# Strand pairing, aromatics and a charged corner: a minibinder on a Bosea lipoprotein

## The chemical problem

The target is a putative lipoprotein from Bosea, shown here as a sequence that may be one domain of a longer protein. The binder is a minibinder of 93 residues.

Target sequence: MKTPVLTGFALLAIVLGGCNTVERRQTKMNTSVVAASMAMYTQGSCWAWETPEVSVATPPSHGRVTHALVKRQIHEPGSKCHGQPVEARVSTYTPNPGFRGQDKFSLNYQGIWNDAGARMSMGKEIVVDVQ

Starting binder sequence: QLKYYYPGLYAELSPDGKSARITLRMYGMNEKEVRDLFKKNPELKNLPLKAVKKTKKYITFEVIIKKKDAEKIFKKIAETVAYYFIAEFKELN

Folding the sequences together gives this model.
């Protein structure tokens, strides 16, 4: 027997219009840089069920990407969430030895957006200028 | 058996079909914060919300509504609390 889900999915579909963003980073030859730091939490209460998972959708051509869990503070002046701790998925880009120039890669995030464990995805493109 | 369901917010009809119990579970908020949120909406400010469970993670409320009003009240509650139920991706600097 199927439990009908009323209104909740319609509201959530409207809110879940995901978008791909392009972020630019700079680093020096032979030097790693934090490419992205992603968290997932509710805007109204700052509650987080799970730190987002990350995968590399399109790998960089001239470097490597690694990931780590890091505790951060939310920096959103004017928000109830400002100053509250949150766990982030941090992705670090490391250029191949000696590489200088532009590299590009993309990340896919998957996160839990409600208390039923429903998942949503977001893509992010990173362009790194290695000087 | 009609059952409106959204994680953290759902409604169940009484066996006689004359009323509905609306249940609301709010994470990361205390009772005062939830009641203040409801006070801002004229259609919800007088709802007799009963806090029925409190844990370190969440608080649960219940209210009993006549069947004829239940769908309207449920939709108004859903609109009011959606911002507090839905997590979003946030890039941290």
């Amino acid at each position: 027997m199927k439990t009908p889900v009323l209104t909740g999915f319609a509201l959530l579909a409207i809110v879940l219009g995901g978008c791909n963003t392009v972020e630019r980073r700079q680093t020096k030859m032979n030097t790693s840089v934090v490419a992205a730091s992603m968290a997932m939490y509710t805007q109204g209460s700052c509650w987080a069920w799970e730190t987002p998972e990350v995968s590399v959708a399109t790998p960089p051509s001239h470097g490597r990407v690694t990931h780590a869990l890091v505790k951060r503070q939310i920096h959103e002046p004017g928000s109830k969430c400002h100053g509250q701790p949150v766990e982030a998925r941090v992705s670090t880009y490391t250029p191949n030895p000696g590489f200088r120039g532009q590299d590009k890669f993309s990340l896919n995030y998957q996160g839990i957006w409600n208390d039923a464990g429903a998942r949503m995805s977001m893509g992010k493109e990173i362009v790194v200028d290695v000087q | 058996q009609l059952k409106y369901y959204y994680p953290g917010l759902y409604a169940e009809l009484s066996p006689d079909g004359k009323s509905a119990r609306i249940t609301l579970r709010m994470y990361g908020m205390n009772e005062k914060e939830v009641r203040d949120l409801f006070k801002k909406n004229p259609e919800l400010k007088n709802l007799p919300l009963k806090a029925v469970k409190k844990t370190k993670k969440y608080i649960t409320f219940e209210v009993i509504i006549k069947k004829k009003d239940a769908e309207k009240i449920f939709k108004k509650i859903a609109e009011t609390v959606a911002y507090y139920f839905i997590a979003e991706f946030k890039e941290l600097n």

The site asks for several kinds of chemistry at once. One target strand, running through A35, A36, S37, M38, A39, M40 and Y41, offers small and greasy side chains along with backbone that can pair with another strand. Beside it lie the aromatic residues W47, W49 and W113, and at another edge sit the charged residues E23, R25 and K124. A binder must satisfy all three regions without burying a charge or leaving a gap.

The starting binder met the target strand with its own last strand and the loops around it. The backbones of binder residues E88, K90 and L92 paired with target Y41, A39 and S37, while F89 filled a broad greasy patch between them. Both the structures and the binding outcomes described here were computed; nothing was measured in an assay.

Each step below was compared with the current lead, which changed only when a variant was predicted to do better.

## Step 1: F85T

Predicted affinity after F85T, a change near the end of the binder's second helix, stood above that of the starting design, so F85T became the current lead. F85 had only grazed target T42, W49 and W113. T85 made equally light contact with those three and also reached N114. A smaller, partly polar side chain may simply suit this mixed edge better than a bulky aromatic ring.

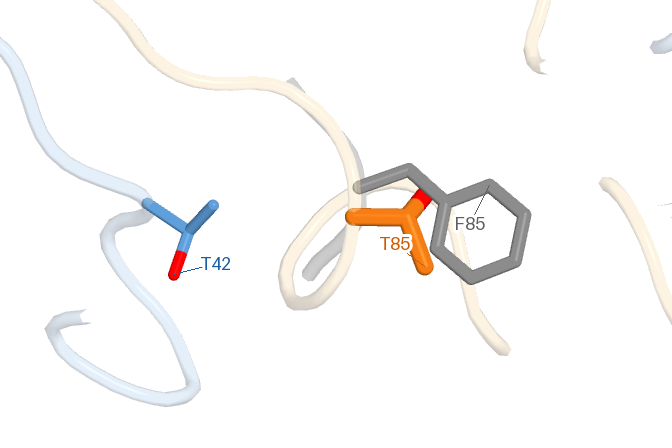
Close-up of F85T, with the old side chain in gray, the new one in orange and target residue T42 in blue. In every panel, a dashed line is a polar contact in that particular model; some don't hold up in repeat predictions, and the text doesn't count them.

## Step 2: F89L

A quick pass on F89L, in the middle of the binder's last strand, suggested that it hurts predicted binding, and the lead stayed as it was. F89 had packed against a wide patch including target M38, M40, P52, Y109 and M122. L89 kept most of that patch but lost Q110 and G111. The modelled pose also shifted, and A87 lost its backbone pairing with target W113. Leucine is smaller than phenylalanine and has no ring, so it probably filled the patch less completely.

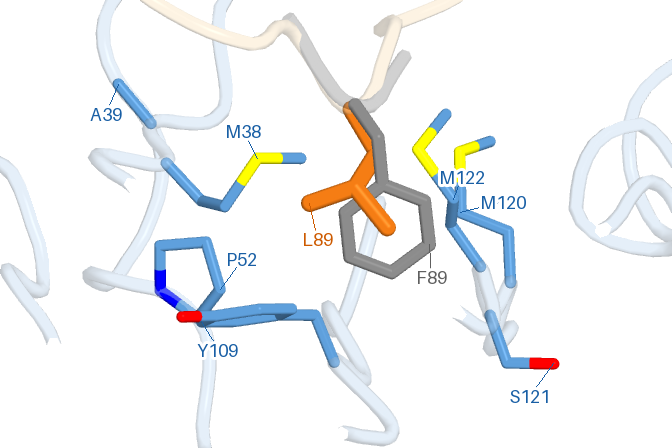
Close-up of F89L, with target residues M38, A39, P52, Y109, M120, S121 and M122 in blue.

## Step 3: K3M + Y27H + E91T + L92Y

The variant carrying K3M, Y27H, E91T and L92Y was predicted to associate far less readily than the current lead, which was kept. In the lead, K3 had no steady contact with the target. Y27 packed on target W47, W49 and D115, E91 formed salt bridges with R25 and K124, and L92 packed on A39 and R72. The model gave no dependable arrangement for the new side chains, so their contacts cannot be read. Three of the four changes fell on contact residues, but the result cannot be assigned to any one of them.

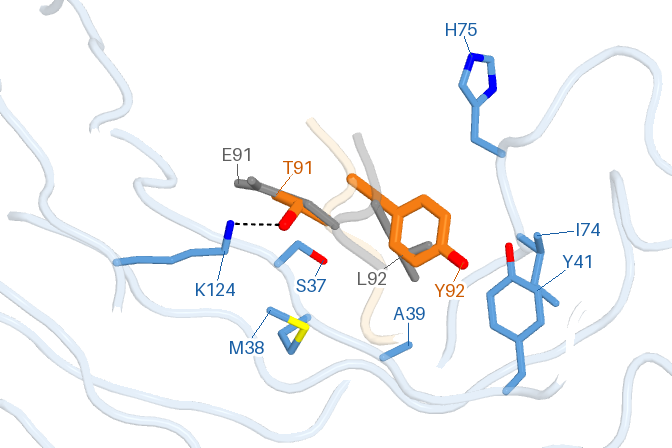
Close-up of L92Y and E91T, with target residues S37, M38, A39, Y41, I74, H75 and K124 in blue.

## Step 4: Y27Q

Relative to the current lead, Y27Q seemed to disfavor complex formation strongly in the predictions, and it was not carried forward. Y27 sits on the binder's third strand, where it packed on target W47, W49 and D115 and its backbone hydrogen-bonded to S45. Q27 still lay against both tryptophans and even gained hydrogen bonds to them, but the contacts with S45 and D115 were gone. The likely reason is the loss of an aromatic surface beside two aromatic residues, which the new polar contacts did not make up for.

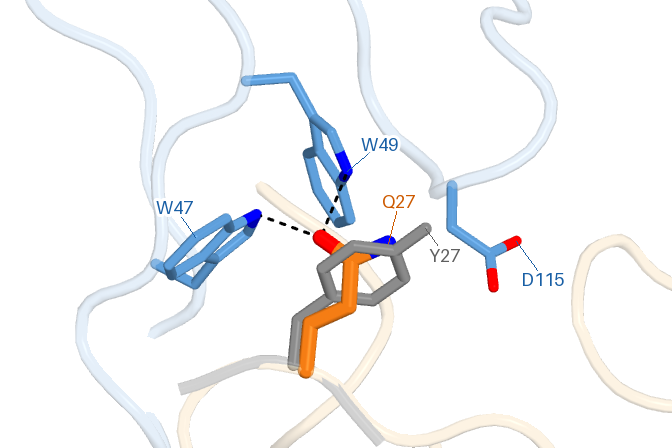
Close-up of Y27Q, with target residues W47, W49 and D115 in blue.

## Step 5: E91R

Predicted binding after E91R, at the end of the binder's last strand, deteriorated sharply, and the lead was unchanged. E91 had bridged target R25 and K124 and packed on M38, despite having the like-charged E23 nearby. R91 reversed the pattern: it formed a salt bridge with E23 but now sat close to R25, another positive charge. The pose shifted as well. Swapping two favorable charge pairs for one, with a new repulsion, is a plausible cause.

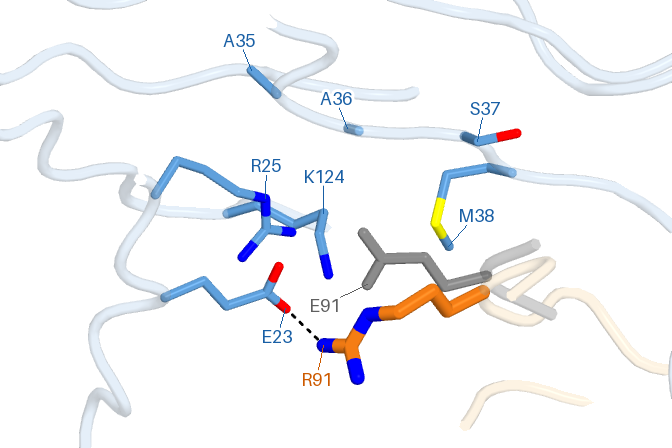
Close-up of E91R, with target residues E23, R25, A35, A36, S37, M38 and K124 in blue.

## Step 6: Y4Q + A78I + E79D + Y83V

With Y4Q, A78I, E79D and Y83V made together, predicted affinity stood below that of the current lead, and none of the four was kept. Positions 4, 78 and 79 had no steady contact with the target before or after. Y83, on the second helix, had packed on target Q43 and G44. V83 lost that packing but kept the backbone hydrogen bonding with G44. The smaller side chain may have contributed, but the changes were not separated.

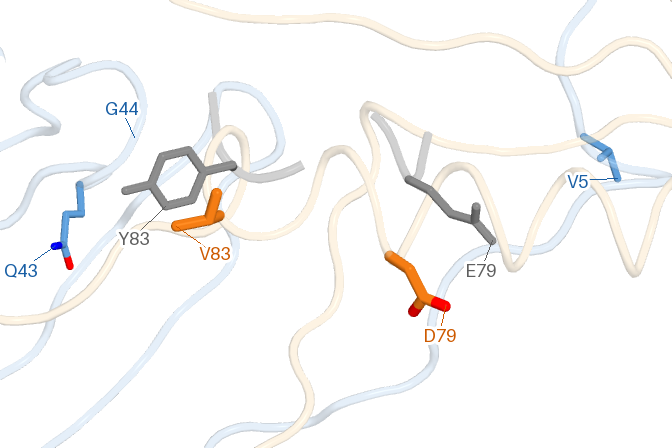
Close-up of Y83V and E79D, with target residues V5, Q43 and G44 in blue.

## Step 7: E91D

A quick pass on E91D suggested that it too hurts predicted binding, and the lead stayed in place. D91 preserved the negative charge, the salt bridges with target R25 and K124, and the packing on M38. It also added a hydrogen bond from its side chain to the backbone of S37. Even so, the pose shifted, and contacts elsewhere were lost, including I86 against W113. Aspartate is shorter than glutamate, so it may have reached its partners only by disturbing the rest of the interface.

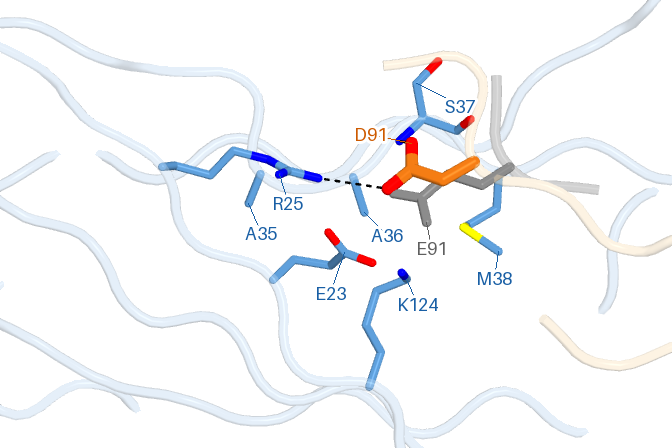
Close-up of E91D, with target residues E23, R25, A35, A36, S37, M38 and K124 in blue.

## Step 8: Y5F

The Y5F variant was predicted to associate about as readily as the current lead, and the lead was retained. Y5 lies on the binder's first strand, where it made only light contact with target L6, W113 and N114. F5 touched W113 alone. The change removes a hydroxyl and keeps the ring, a small difference at a position that was contributing little in this pose.

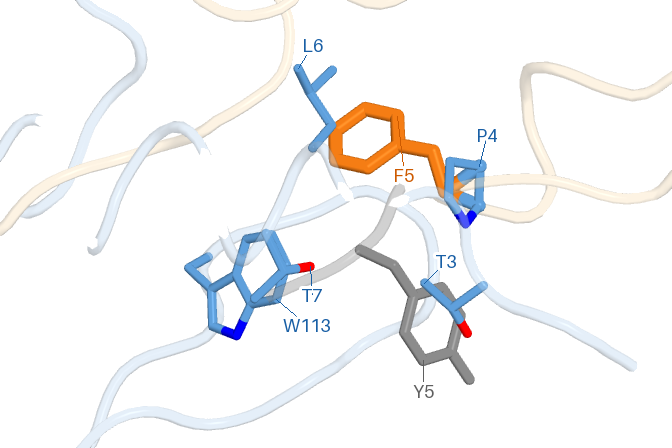
Close-up of Y5F, with target residues T3, P4, L6, T7 and W113 in blue.

## Step 9: Y4F + Y10I + R21K + P42K

Relative to the current lead, the combination of Y4F, Y10I, R21K and P42K seemed to favor complex formation strongly in the predictions, and all four changes were carried forward. None of these positions, three on strands and one in a loop, had steady contact with the target before or after. The one listed difference at the interface was a loss, the salt bridge between binder R25 and target D115. The contacts therefore do not explain the gain. An effect on the binder's own fold is possible, but nothing here tests it or shows which change mattered.

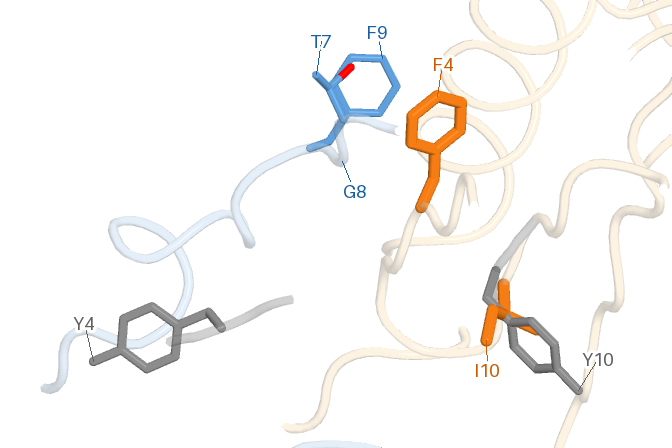
Close-up of Y4F and Y10I, with the old binder laid onto the new pose and target residues T7, G8 and F9 in blue.

## Step 10: A87G

Predicted binding after A87G, in the loop leading into the last strand, deteriorated, and the lead was kept. A87 had packed among target M40, Y41, T42, W49 and W113 and paired with W113 through its backbone. G87 only skimmed these residues, and the backbone pairing was lost. New contacts from R25, Y27 and I86 did not offset this. Removing even one methyl group appears to leave this crowded spot underfilled.

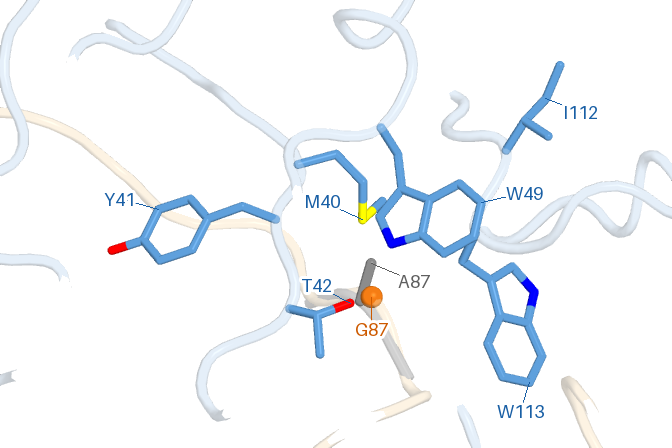
Close-up of A87G, with target residues M40, Y41, T42, W49, I112 and W113 in blue.

## Step 11: Q1I + G8N + Y84N + A87M

With Q1I, G8N, Y84N and A87M together, predicted affinity stood far below that of the current lead, which did not change. Q1 had made no steady contact. The backbone of G8 had hydrogen-bonded to target D115, Y84 had packed on G44, and A87 had filled its pocket of mostly aromatic neighbors. No reliable placement emerged for the new residues. Methionine may be too large where alanine fitted, but the other changes could equally be responsible.

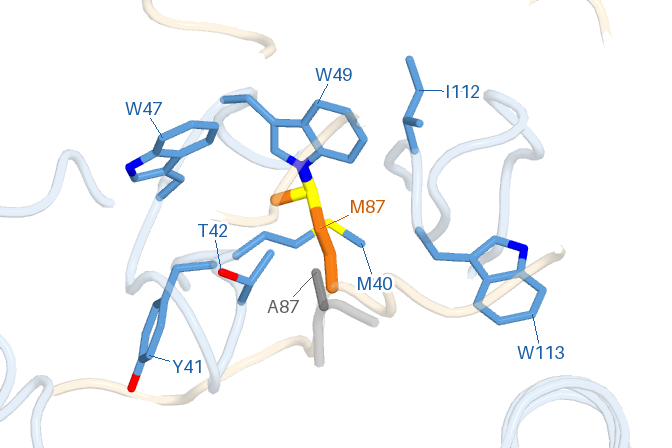
Close-up of A87M, with target residues M40, Y41, T42, W47, W49, I112 and W113 in blue.

## Step 12: T85F

A quick pass on T85F, which restored the original residue in the newer background, suggested that it hurts predicted binding badly. The lead kept its threonine. T85 had lightly touched target T42, W49, W113 and N114, whereas F85 reached only T42 and W113. The pose shifted, and contacts made by G8, M29 and A87 were lost. As in the first comparison at this position, the bulkier ring seems poorly suited to the edge.

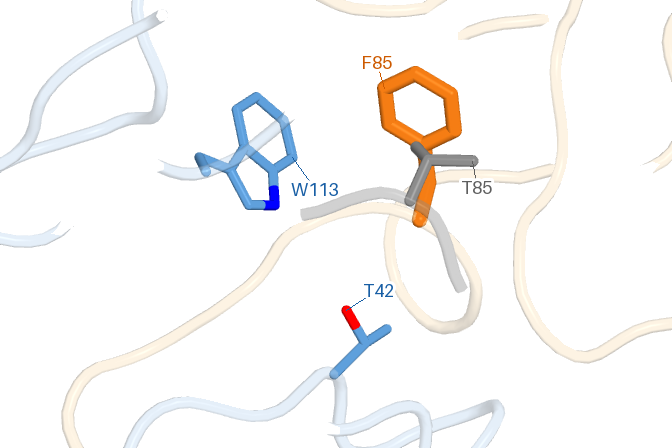
Close-up of T85F, with target residues T42 and W113 in blue.

## Step 13: Y6F

The Y6F variant was predicted to associate more readily than the current lead, and it took over as the lead. Y6, on the first strand, had no steady contact with the target in that pose. F6 brushed against L12, a greasy residue on a target helix. Losing the polar hydroxyl may help beside such a neighbor, though so light a contact is thin evidence.

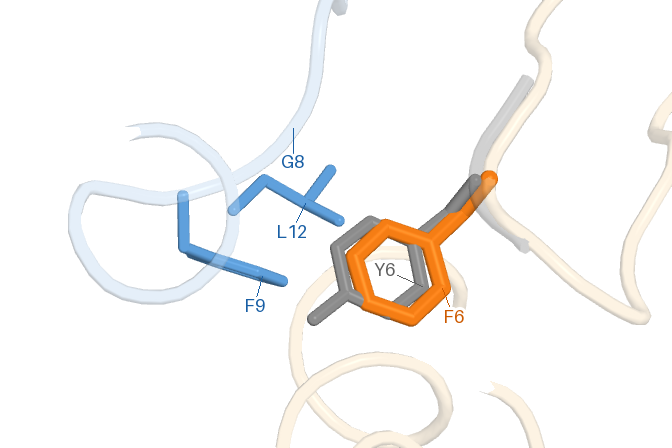
Close-up of Y6F, with target residues G8, F9 and L12 in blue.

## Step 14: T85D

Relative to the current lead, T85D seemed to disfavor complex formation strongly in the predictions, so T85 remained. D85 still grazed target T42, W49, W113 and N114, and now came near D115 too. Binder Y5 lost its hydrogen bonds to N114 and D115. A negative charge placed close to another negative charge is a reasonable suspect.

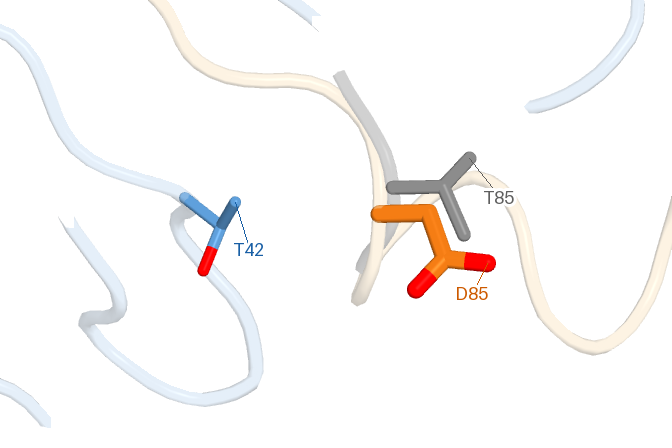
Close-up of T85D, with target residue T42 in blue.

## Step 15: Y84K + I86A + E88Y + E91Q

Predicted binding after Y84K, I86A, E88Y and E91Q deteriorated sharply, and the lead held. Y84 had packed on target G44, I86 had packed on W113, E88 had paired with Y41 through its backbone, and E91 had bridged R25 and K124. The new residues could not be placed with confidence. Glutamine has no charge to replace the salt bridges of E91, but with four contact positions altered, the blame cannot be divided.

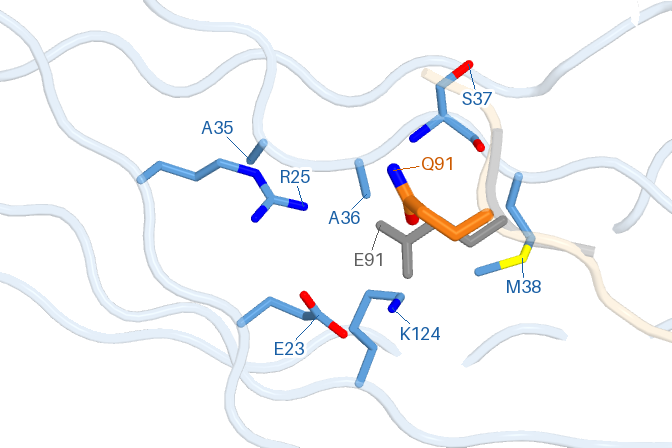
Close-up of E91Q, with target residues E23, R25, A35, A36, S37, M38 and K124 in blue.

## Step 16: N93E

Predicted affinity after N93E, at the binder's last residue, stood level with that of the current lead, which was kept. Before and after, position 93 hydrogen-bonded to target R72 through its backbone. Because that contact does not depend on the side chain, a neutral result is unsurprising.

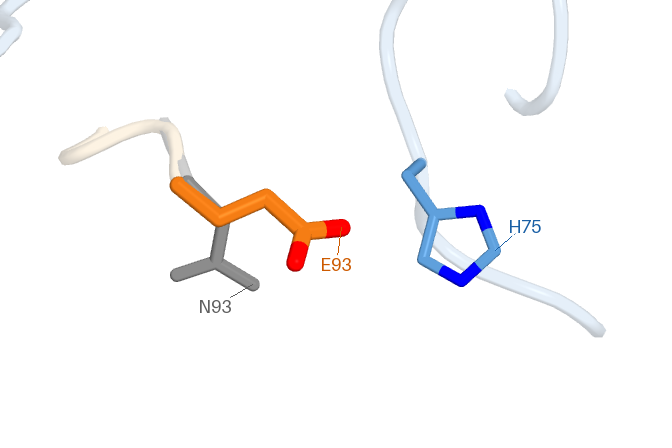
Close-up of N93E, with target residue H75 in blue.

## Step 17: F6L + E71K + E79R + E88Q

A quick pass on F6L, E71K, E79R and E88Q together suggested that they hurt predicted binding badly, and none was adopted. L6 lost the light touch on target L12. Positions 71 and 79, on the second helix, faced no steady partner, though both switched from negative to positive. Q88 kept its backbone pairing with Y41 and added a hydrogen bond to Q43. Y5 lost its contacts with N114, D115 and A116. The contacts do not single out a cause.

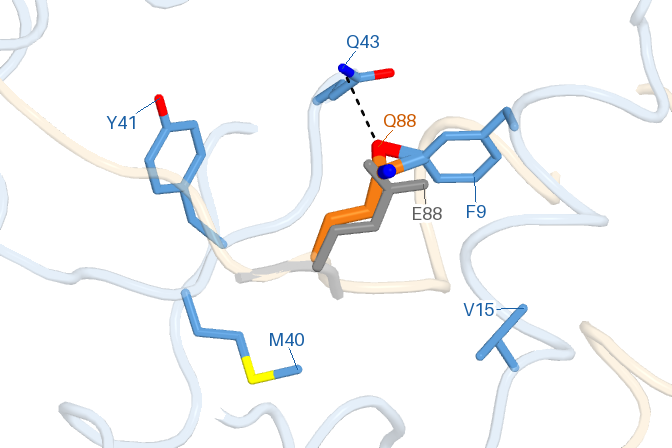
Close-up of E88Q, with target residues F9, V15, M40, Y41 and Q43 in blue.

## Step 18: L2I + F4W + Y83L + E88D

The variant with L2I, F4W, Y83L and E88D was predicted to associate about as readily as the current lead, which stayed in place. Positions 2 and 4 remained free of steady contact. L83 gave up the tyrosine's packing but kept backbone hydrogen bonding with target Q43 and G44, and D88 kept its pairing with Y41. K90 lost its salt bridge with E76. The preserved backbone contacts may explain why the set was tolerated, although opposing effects could also have cancelled.

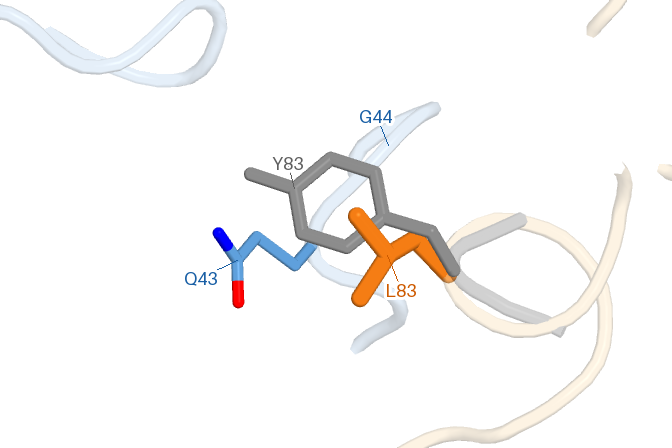
Close-up of Y83L, with target residues Q43 and G44 in blue.

## Step 19: E33D + Y83L + T85S + E91N

Relative to the current lead, E33D, Y83L, T85S and E91N together seemed to disfavor complex formation strongly in the predictions, and the lead was unchanged. D33, on the first helix, lost the salt bridge that E33 had made with target K80. L83 kept its backbone contacts, and S85 touched the same residues as T85. N91 kept only a hydrogen bond to K124 in place of two salt bridges. Lost charge pairing is a likely contributor, but its share cannot be isolated.

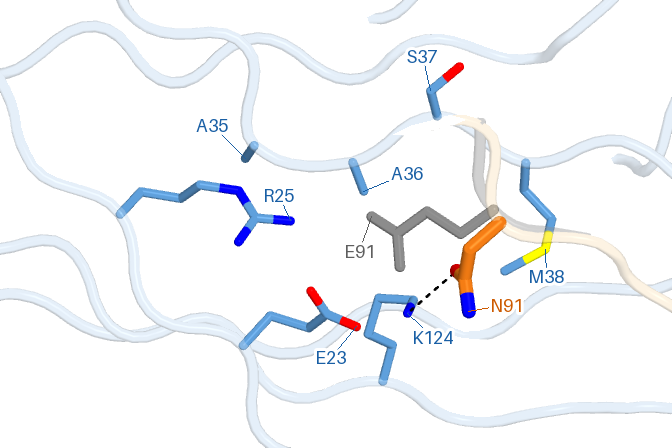
Close-up of E91N, with target residues E23, R25, A35, A36, S37, M38 and K124 in blue.

## The best design

The best design overall was the lead set by Y6F. It combined F85T, Y4F, Y10I, R21K, P42K and Y6F, and was predicted to bind far better than the starting design.

Final binder sequence: QLKFYFPGLIAELSPDGKSAKITLRMYGMNEKEVRDLFKKNKELKNLPLKAVKKTKKYITFEVIIKKKDAEKIFKKIAETVAYYTIAEFKELN

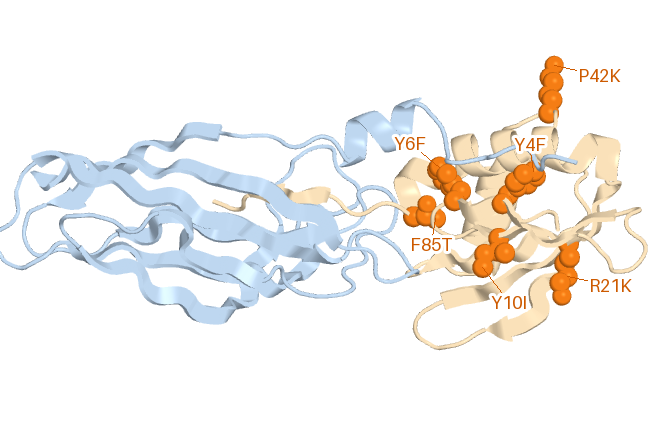
The whole final complex, with the target in pale blue, the binder in pale orange and the side chains that differ from the start as orange spheres.

## What this target wants from a binder

The predictions favor a binder whose last strand pairs with the target strand from S37 to Y41, through the backbones of binder residues 88, 90 and 92. Within that strand, position 89 carries the greasy center of the interface, and a large aromatic side chain is favored there over leucine.

Position 91 needs both negative charge and the length of glutamate. Reversing the charge was predicted to be very costly, and shortening the side chain was also harmful. The neutral replacements appeared only in groups that fared badly, which agrees with this but does not prove it.

Position 27 favors tyrosine against target W47 and W49, since glutamine was much worse even with new hydrogen bonds. Position 87 favors alanine: glycine leaves too little, while methionine, tested only in company, may be too much. Position 85 favors threonine over phenylalanine or aspartate, so bulk and negative charge are best avoided there. Serine remains unresolved.

Other positions look more forgiving. Phenylalanine was mildly preferred to tyrosine at position 6, position 5 accepted the same swap in an early background, and position 93 tolerated a new side chain. Leucine at 83 and aspartate at 88 passed within one neutral group, so their side chains may matter less than their backbone contacts.

Finally, the largest gain came from four changes without steady target contacts. The predictions therefore favor looking beyond the interface as well, while leaving open which of those changes helped and why.